# Side-chain changes in a minibinder for a Bacteroidota plasmid mobilization protein

Target sequence: MMEEISKSKAGGRPVKIDKLSKRVRVRMSEKDMIQCRKKAQQANLSLPEYIRVIVVKGKVSNIFSAEEQQHKIQLIGMANNLNQLTKEAHTYGLVSVEHDLKESLRNVREILDRYKL

Starting binder sequence: DDDDDEESAAKIAAVKKEIRDFLKSLGGEENKDIKAFLRKLLKVKSKKEAKKILAAFVRKFRGGLSNIDLAGNINNAVKLAFRLIRAFKPDQ

Computed backbone of the complex, before any changes:
């Protein structure tokens, strides 16, 4: 009875250049990166190969309803409008208007942060 | 200057016409405060008065999200106020 330890795949073997010519950079938290490395190891895949398979074959579940997606779009438009109006208030020296619009813009942006994927 | 006065008056009249047209398009109880603001703008006679009315309106609606259904109408109303302010001659 003999058991070999190390069937670890050496660090990510470069993908074939003639098939894979595009690259994307993605920032991940340290916690998420550790989890990804663990999952890739469990699947006997290099980290790049694991990521590519999951991204290509996987699905993104939209956790927001159609109404919530429309709400996000409206909030983005509102933030853009508030930013433009804030600049006009500054141009006309309307200090109290500028401050109130900046506060409204900040509030809208905080709500938009909740819609990040 | 008489030419500057006529040009400013023409610009003010044009913006007030746009305000009247926008008022006609607004319906419903939810637009009540926006309509009141626009009616005040139609009566202003100075840049200072327009600025004061705008500041009071913005203070009232600075909260944001609770008025998402009104956001487009609020944006239009405030833009018209800035255009009206710009139509008055430079401050003394």
């Amino acid at each position: 009875m003999m058991e070999e330890i190390s069937k670890s795949k050496a660090g990510g073997r470069p993908v074939k250049i003639d098939k894979l010519s595009k690259r994307v950079r993605v920032r991940m938290s340290e916690k998420d990166m550790i989890q990804c490395r663990k999952k890739a190891q469990q699947a006997n895949l290099s980290l790049p190969e694991y990521i590519r398979v999951i991204v290509v074959k996987g699905k993104v579940s939209n956790i927001f309803s159609a109404e919530e997606q429309q709400h996000k779009i409206q909030l983005i438009g509102m933030a853009n409008n508030l930013n433009q109006l804030t600049k006009e208030a500054h141009t006309y020296g309307l200090v109290s208007v500028e401050h109130d619009l900046k506060e409204s813009l900040r509030n809208v942006r905080e709500i938009l942060d909740r819609y990040k994927l | 200057d008489d030419d500057d006065d006529e040009e400013s008056a023409a610009k003010i009249a044009a913006v007030k016409k746009e305000i009247r047209d926008f008022l006609k398009s607004l319906g419903g109880e939810e637009n009540k405060d926006i309509k009141a603001f626009l009616r005040k703008l139609l009566k202003v006679k100075s840049k200072k008065e327009a600025k004061k009315i705008l500041a009071a309106f913005v203070r009232k609606f600075r909260g944001g999200l609770s008025n998402i259904d009104l956001a487009g109408n609020i944006n239009n109303a405030v833009k018209l106020a800035f255009r009206l302010i710009r139509a008055f001659k430079p401050d003394q």

The target is a plasmid mobilization protein from Bacteroidota, or possibly one domain of it, and the binder has 92 residues. The largely helical site runs from target His71 to Ile111. It combines hydrophobic side chains, including Met78, Leu82, Leu85, Val97 and Leu101, with the acidic Glu88, Asp100 and Glu103.

Initially, the binder's fourth helix lays Ile68, Ala71, Asn75, Val78, Phe82, Ile85 and Arg86 along the target from His71 to Tyr92. The binder's third helix (Lys51, Val58, Arg59) and the following loop (Arg62) meet the target between Leu94 and Ser104.

Each trial alters the best design so far, called the parent. All structures and outcomes are computed predictions, plausible but unverified by measurement.

## 1. R62Q+N75M+I85E

Against the starting design, R62Q+N75M+I85E is computed to be negative for binding. Binder Met75 adds contact with target Leu82 and Leu85, but binder Glu85 gives up the packing that isoleucine made against target Tyr92. In the binder loop, Gln62 trades a backbone hydrogen bond to target Ser104 for a hydrogen bond to Glu103. The losses may outweigh the added hydrophobic contact.

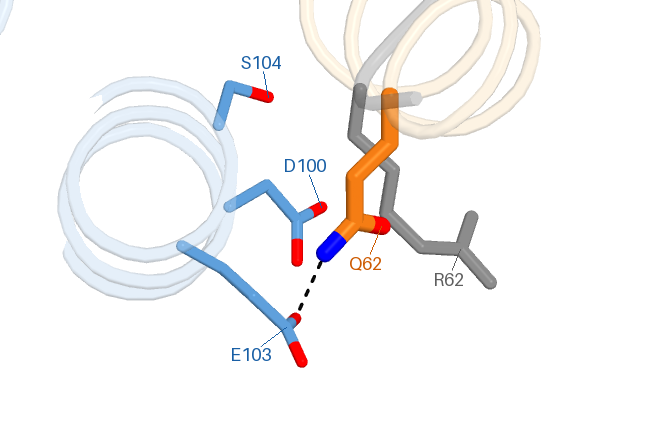
R62Q, with the old side chain in gray, the new one in orange, and target Asp100, Glu103 and Ser104 in blue. Here and below, any dashes link polar atoms that lie close in one sampled model; the text follows the consensus of the predictions, so the two can differ.

## 2. V58E+L65G

V58E+L65G, compared with the parent, is predicted to reduce affinity sharply. The variant cannot be placed reliably on the target. Binder Val58 had rested against target Val97 and Leu101, probably poor neighbors for a carboxylate, while glycine may make the binder loop too flexible.

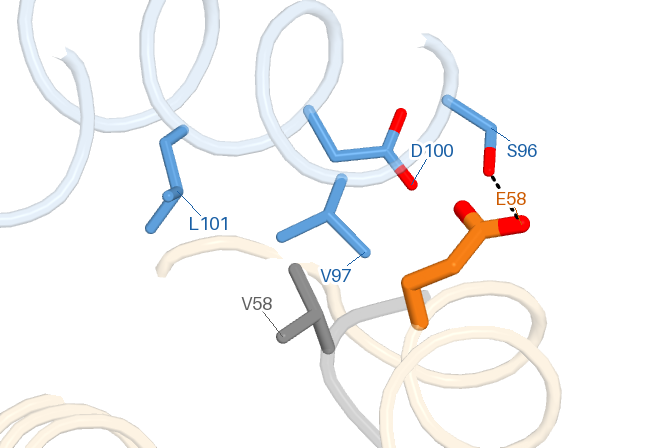
V58E with target Ser96, Val97, Asp100 and Leu101.

## 3. R62K+L65F

The modeled complex suggests that R62K+L65F tightens binding, and this variant becomes the parent. Where binder Leu65 only grazed target Met78, the larger phenylalanine lies against target Leu82, Leu101 and Ser104. Binder Lys62 keeps the backbone hydrogen bond to target Ser104 and forms salt bridges with Asp100 and Glu103. The loop thus appears to match both the hydrophobic and the acidic surface, although neither change is tested alone.

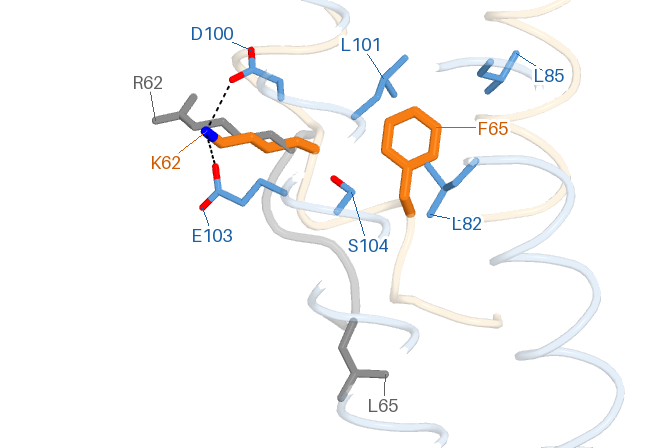
L65F and R62K, with the old binder laid onto the new pose, beside target Leu82, Leu85, Asp100, Leu101, Glu103 and Ser104.

## 4. L54F+K79E

L54F+K79E in the binder is expected to lower affinity greatly. Binder Phe54 gains packing against target Leu94 and Val97, but binder Glu79 puts a negative charge near target Glu88, and binder Phe82 loses target Tyr92. Repulsion between the carboxylates is a plausible cause, even though the original lysine made little direct contact.

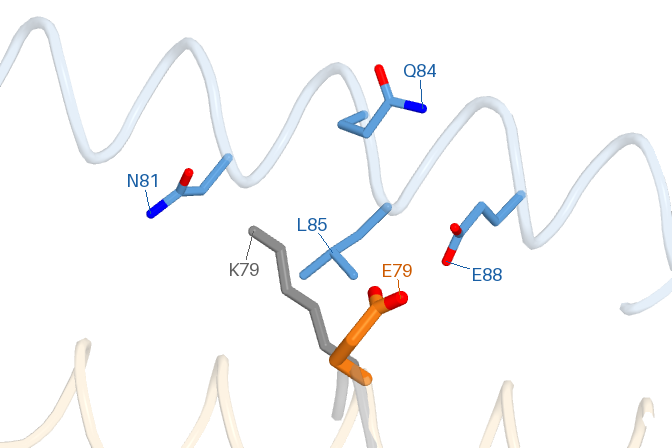
K79E with target Asn81, Gln84, Leu85 and Glu88.

## 5. K51L+V58Q+I68M

The computed effect of K51L+V58Q+I68M on binding is strongly negative. No dependable complex emerges. In the parent, binder Lys51 meets target Leu94, binder Val58 meets target Val97 and Leu101, and binder Ile68 meets target Met78. As in trial 2, a polar replacement for the valine may suit those hydrophobic partners poorly.

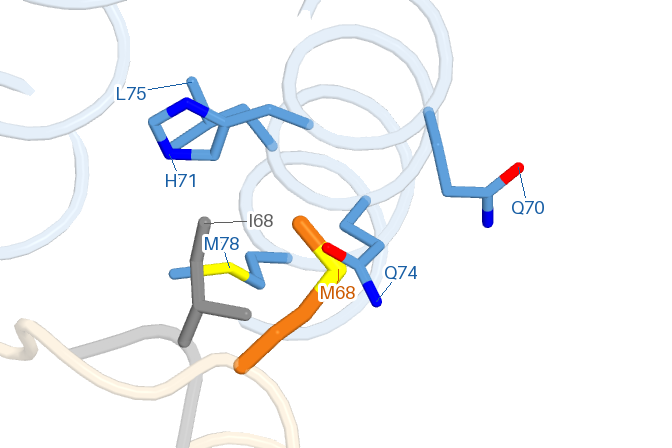
I68M, laid onto the parent's pose, with target Gln70, His71, Gln74, Leu75 and Met78.

## 6. G72I+N75P

Relative to the parent, G72I+N75P is predicted to reduce affinity substantially. Binder Ile72 reaches target Gln74, and binder Pro75 contacts target Met78 instead of Asn81. Proline lacks the amide hydrogen that a helix needs and may distort the fourth helix. That could explain why binder Phe65 slips from target Leu82 and Leu101 to Val108, and binder Lys62 loses its salt bridge to target Glu103.

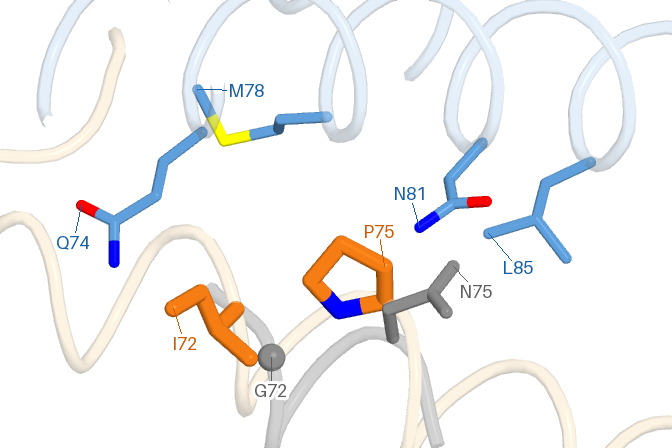
N75P and G72I with target Gln74, Met78, Asn81 and Leu85.

## 7. S66F+K79A+I85S

The model suggests that S66F+K79A+I85S loosens binding considerably. Binder Ser85 only brushes target Tyr92, against which isoleucine had packed, and binder Phe66 finds no firm contact in return. Binder Ala79 also removes a positive charge from the vicinity of target Glu88, which may add to the cost.

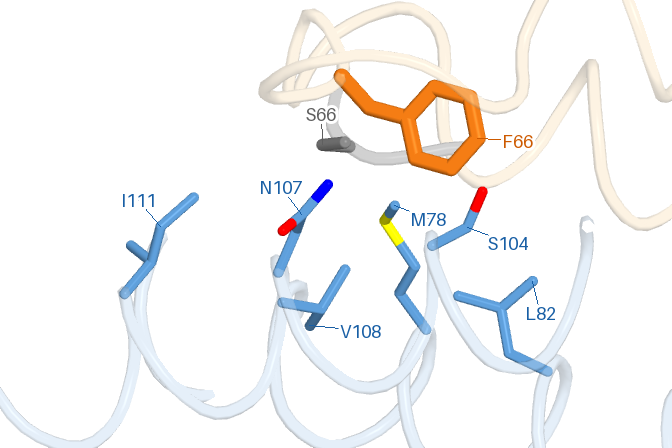
S66F with target Met78, Leu82, Ser104, Asn107, Val108 and Ile111.

## 8. L54K+F82V+I85L

L54K+F82V+I85L is expected to leave affinity far below the parent's. The variant's placement is uncertain. In the parent, binder Phe82 spans target Leu85, Glu88, Ala89 and Tyr92, a surface that valine is probably too small to cover. Binder Lys54 would also bring a charge near target Leu94.

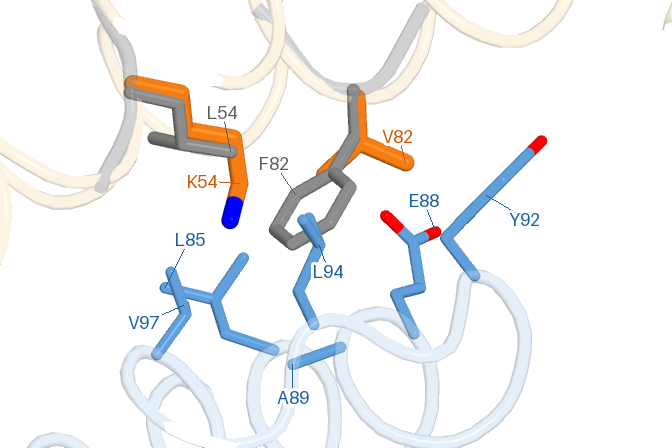
F82V and L54K, laid onto the parent's pose, with target Leu85, Glu88, Ala89, Tyr92, Leu94 and Val97.

## 9. K62R+F65R+I68L

Computed against the parent, K62R+F65R+I68L is strongly negative for binding. Binder Arg62 still touches target Asp100 but loses the lysine's salt bridges, and binder Arg65 makes no lasting contact where phenylalanine had covered target Leu82 and Leu101. Binder Leu68 shifts from target Met78 to Leu75. Extra positive charge seems no substitute for the loop's hydrophobic packing.

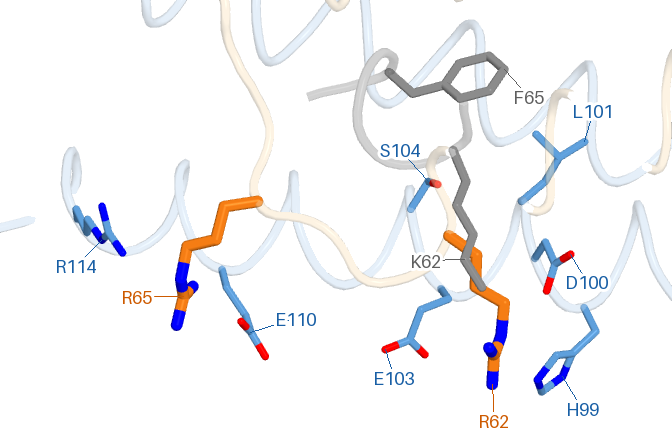
K62R and F65R with target His99, Asp100, Leu101, Glu103, Ser104, Glu110 and Arg114.

## 10. N67F+I68S+F82H

N67F+I68S+F82H is predicted to reduce the parent's affinity severely. The model settles on no trustworthy arrangement. Binder Ile68 and Phe82 had held target Met78 and the patch around Leu85, respectively, so making both polar plausibly weakens the fourth helix's grip at each end. Binder Phe67, replacing a marginal contact with target Met78, apparently cannot compensate.

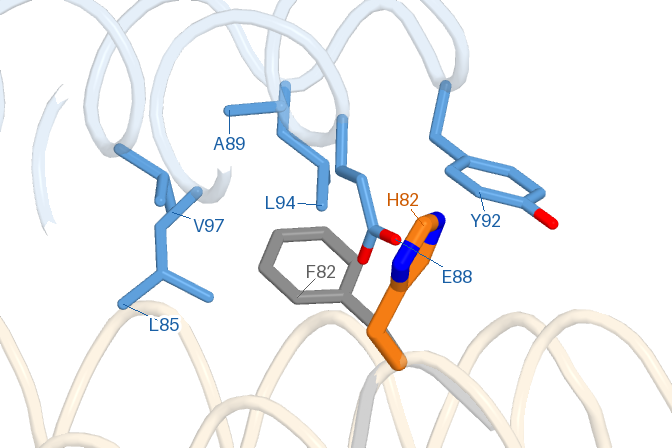
F82H, laid onto the parent's pose, with target Leu85, Glu88, Ala89, Tyr92, Leu94 and Val97.

## 11. L54M+F65R+R86M

Modeling suggests that L54M+F65R+R86M binds much more loosely than the parent. Its new contacts cannot be assigned reliably. Binder Leu54 and Arg86 had only skimmed the target, so suspicion falls on binder Arg65, which again replaces an aromatic ring with a charge beside target Leu82 and Leu101.

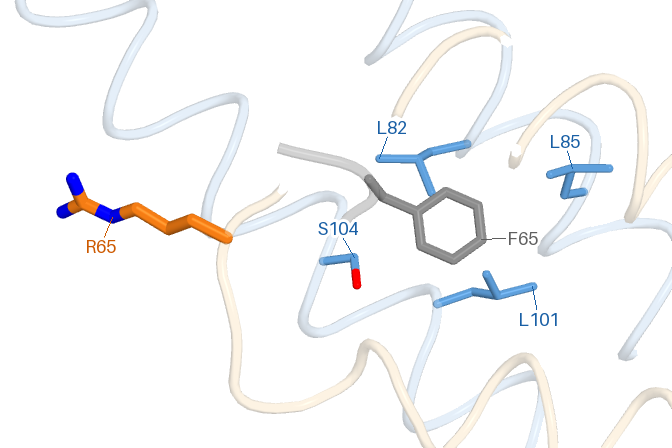
F65R, laid onto the parent's pose, with target Leu82, Leu85, Leu101 and Ser104.

## 12. A71I+N75H

A71I+N75H in the binder is expected to lower affinity. Binder Ile71 retains contact with target Met78, and binder His75 now touches that methionine as well as target Asn81. Meanwhile, binder Ile68 moves from target Met78 to Leu75, and binder Val58 from target Val97 to Asp100. The added bulk around the methionine may nudge the binder out of register.

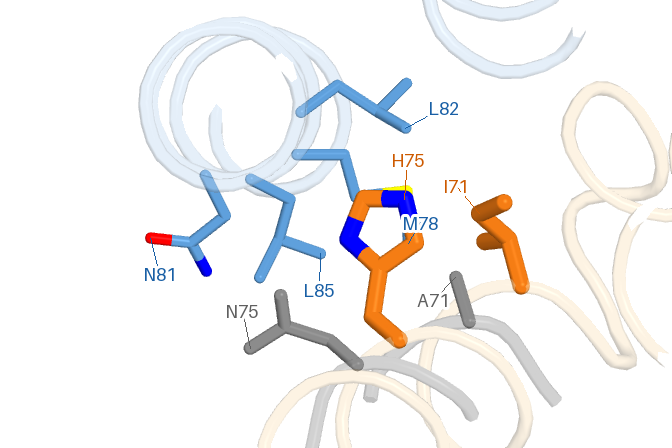
N75H and A71I with target Met78, Asn81, Leu82 and Leu85.

## 13. S66F+I68W+V78L

S66F+I68W+V78L has a large negative effect on computed binding. Binder Phe66 gains target Asn107 and Ile111, binder Trp68 leaves target Met78 for His71 and Leu75, and binder Leu78 stays on target Leu85. Binder Phe65 loses target Leu101, hinting at a displaced loop, but the contacts do not account for so large a decline.

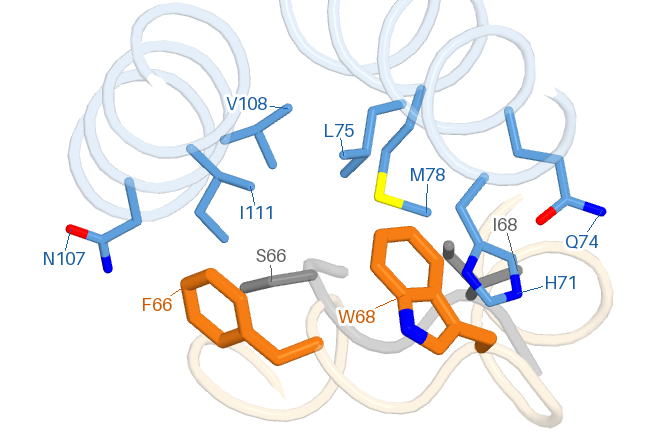
I68W and S66F with target His71, Gln74, Leu75, Met78, Asn107, Val108 and Ile111.

## 14. R59H+N75I+V78Q

R59H+N75I+V78Q, compared with the parent, is predicted to enhance affinity, and all three changes are carried forward. Binder Ile75 extends beyond target Asn81 to Met78 and Leu82. Binder His59 replaces a salt bridge to target Asp100 with a hydrogen bond, binder Gln78 has only slight contact with target Leu85, and binder Phe65 exchanges target Leu101 for Val108. The isoleucine's hydrophobic packing is a likely contributor but is not isolated, and methionine there did not rescue trial 1.

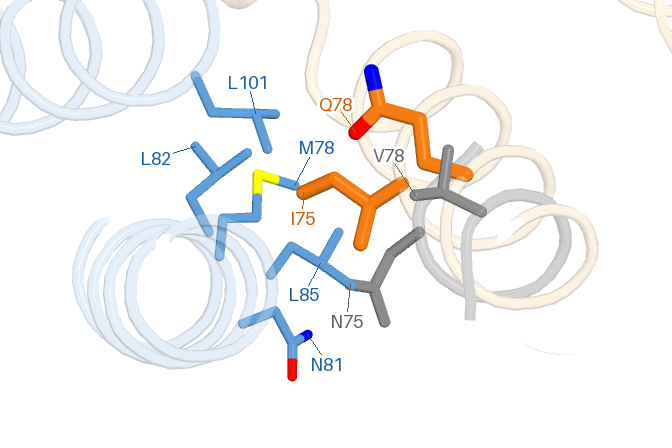
N75I and V78Q with target Met78, Asn81, Leu82, Leu85 and Leu101.

## 15. K11R+I34V+K43A

The modeled complex suggests that K11R+I34V+K43A leaves binding essentially unchanged, and the parent is retained. These positions lie in the binder's first and second helices and make no persistent target contact before or after, which presumably explains their tolerance.

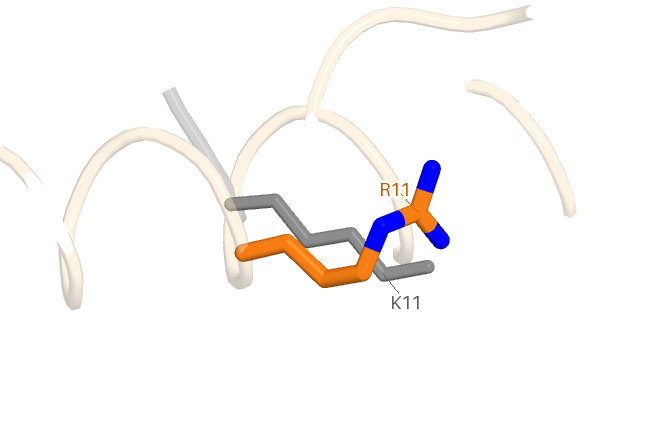
K11R, with no target residue close enough to be drawn.

## 16. A55W+F65G+I75W

A55W+F65G+I75W is expected to lower affinity markedly. The model yields no credible binding geometry. Binder Gly65 removes the ring that lay against target Ser104 and Val108. The tryptophans may be too bulky where binder Ala55 approached target Ser96 and Val97, and where binder Ile75 fitted against target Met78, Asn81 and Leu82.

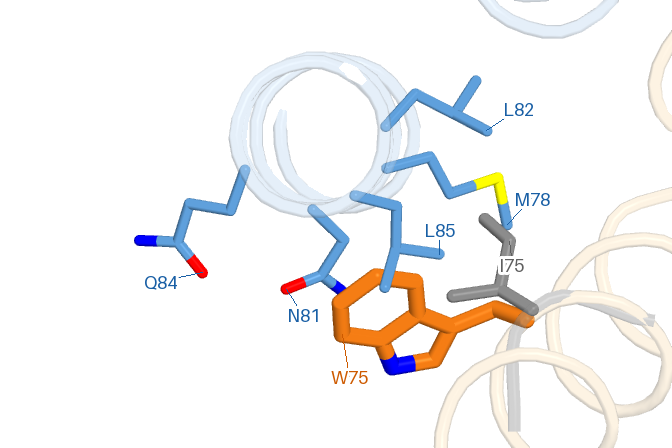
I75W, laid onto the parent's pose, with target Met78, Asn81, Leu82, Gln84 and Leu85.

## 17. K51M+H59R+I68P

Against the parent, K51M+H59R+I68P is computed to be very unfavorable for binding. The bound position is unresolved. Binder Arg59 was accommodated in earlier parents, making proline a likelier cause, since it removes the binder isoleucine that lay across target His71, Gln74, Leu75 and Met78. A cost from binder Met51, beside target Leu94, cannot be excluded.

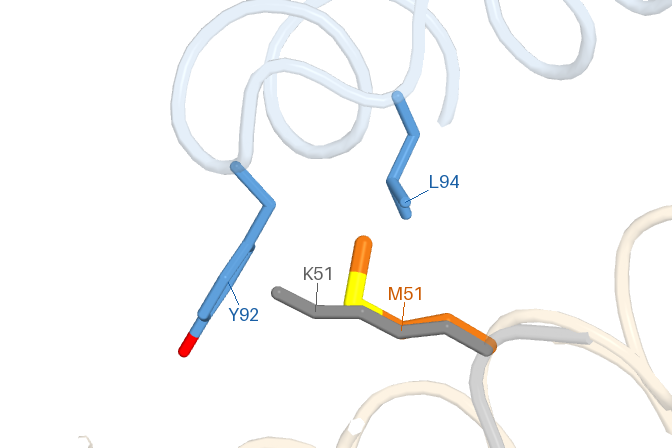
K51M, laid onto the parent's pose, with target Tyr92 and Leu94.

## 18. K11R+A71G+G72Q

K11R+A71G+G72Q is predicted to enhance affinity over the parent, and the changes are kept. Binder Gly71 has less contact with target Met78 than alanine had, and binder Gln72 only grazes target Met78 and Asn81. The methionine now packs against binder Phe65 instead of Ile68. Binder Arg11 still has no stable target contact and was part of the neutral trial 15. Repacking around the methionine may be responsible, but the contacts offer no clear explanation.

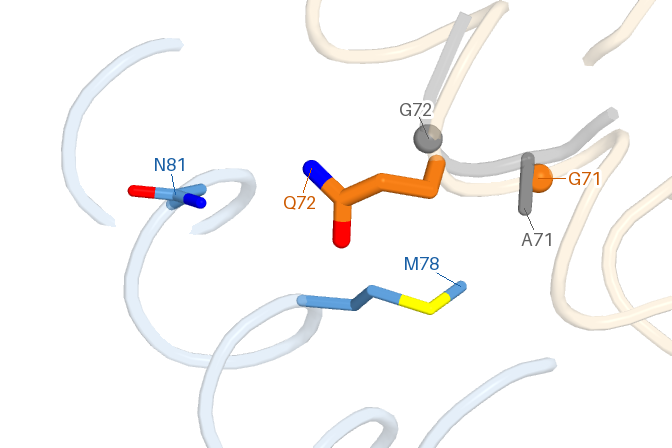
G72Q and A71G with target Met78 and Asn81.

## The resulting design and the target's preferences

The best design, from trial 18, carries K11R+R59H+R62K+L65F+A71G+G72Q+N75I+V78Q and is predicted to bind far better than the start, with a confidently modeled interface.

Final sequence: DDDDDEESAARIAAVKKEIRDFLKSLGGEENKDIKAFLRKLLKVKSKKEAKKILAAFVHKFKGGFSNIDLGQNIINAQKLAFRLIRAFKPDQ

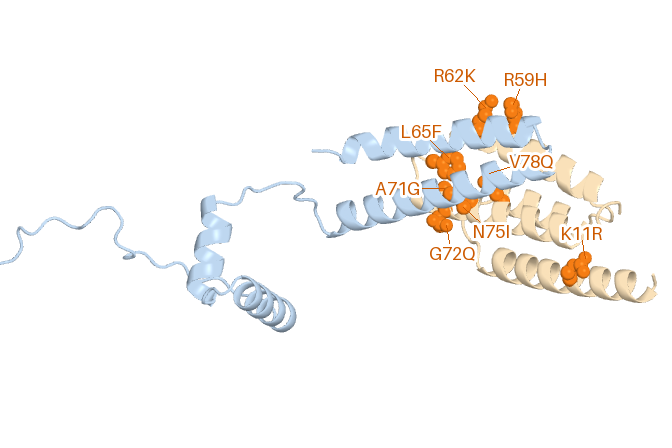
The final complex, with the target in pale blue, the binder in pale orange, and side chains that differ from the start as orange spheres.

The predictions favor a hydrophobic binder face with closely matched side-chain sizes, although every preference is inferred from combined changes. Aromatic rings suit binder position 65, against target Met78, Leu82 and Val108, and position 82, against target Leu85, Ala89 and Leu101. Branched aliphatic residues complete the face: binder Val58 meets target Val97 and Leu101, binder Ile68 meets target Leu75, binder Ile75 meets target Met78 and Leu82, and binder Ile85 meets target Tyr92.

Around this face, the predictions favor positive or hydrogen-bonding partners for the target's acids. Binder His59 and Lys62 engage target Asp100, and binder Arg86 forms a salt bridge with target Glu88. Binder Lys51 and Lys79 add packing against target Leu94 and Leu85, respectively.

The predictions disfavor designs with polar residues at binder positions 58, 82 or 85, arginine or glycine at 65, an acid at 79, or proline in the fourth helix. Every replacement of binder Ile68 also accompanies weaker predicted binding, as does added bulk in the form of phenylalanine at binder position 66 or tryptophan at 55 and 75.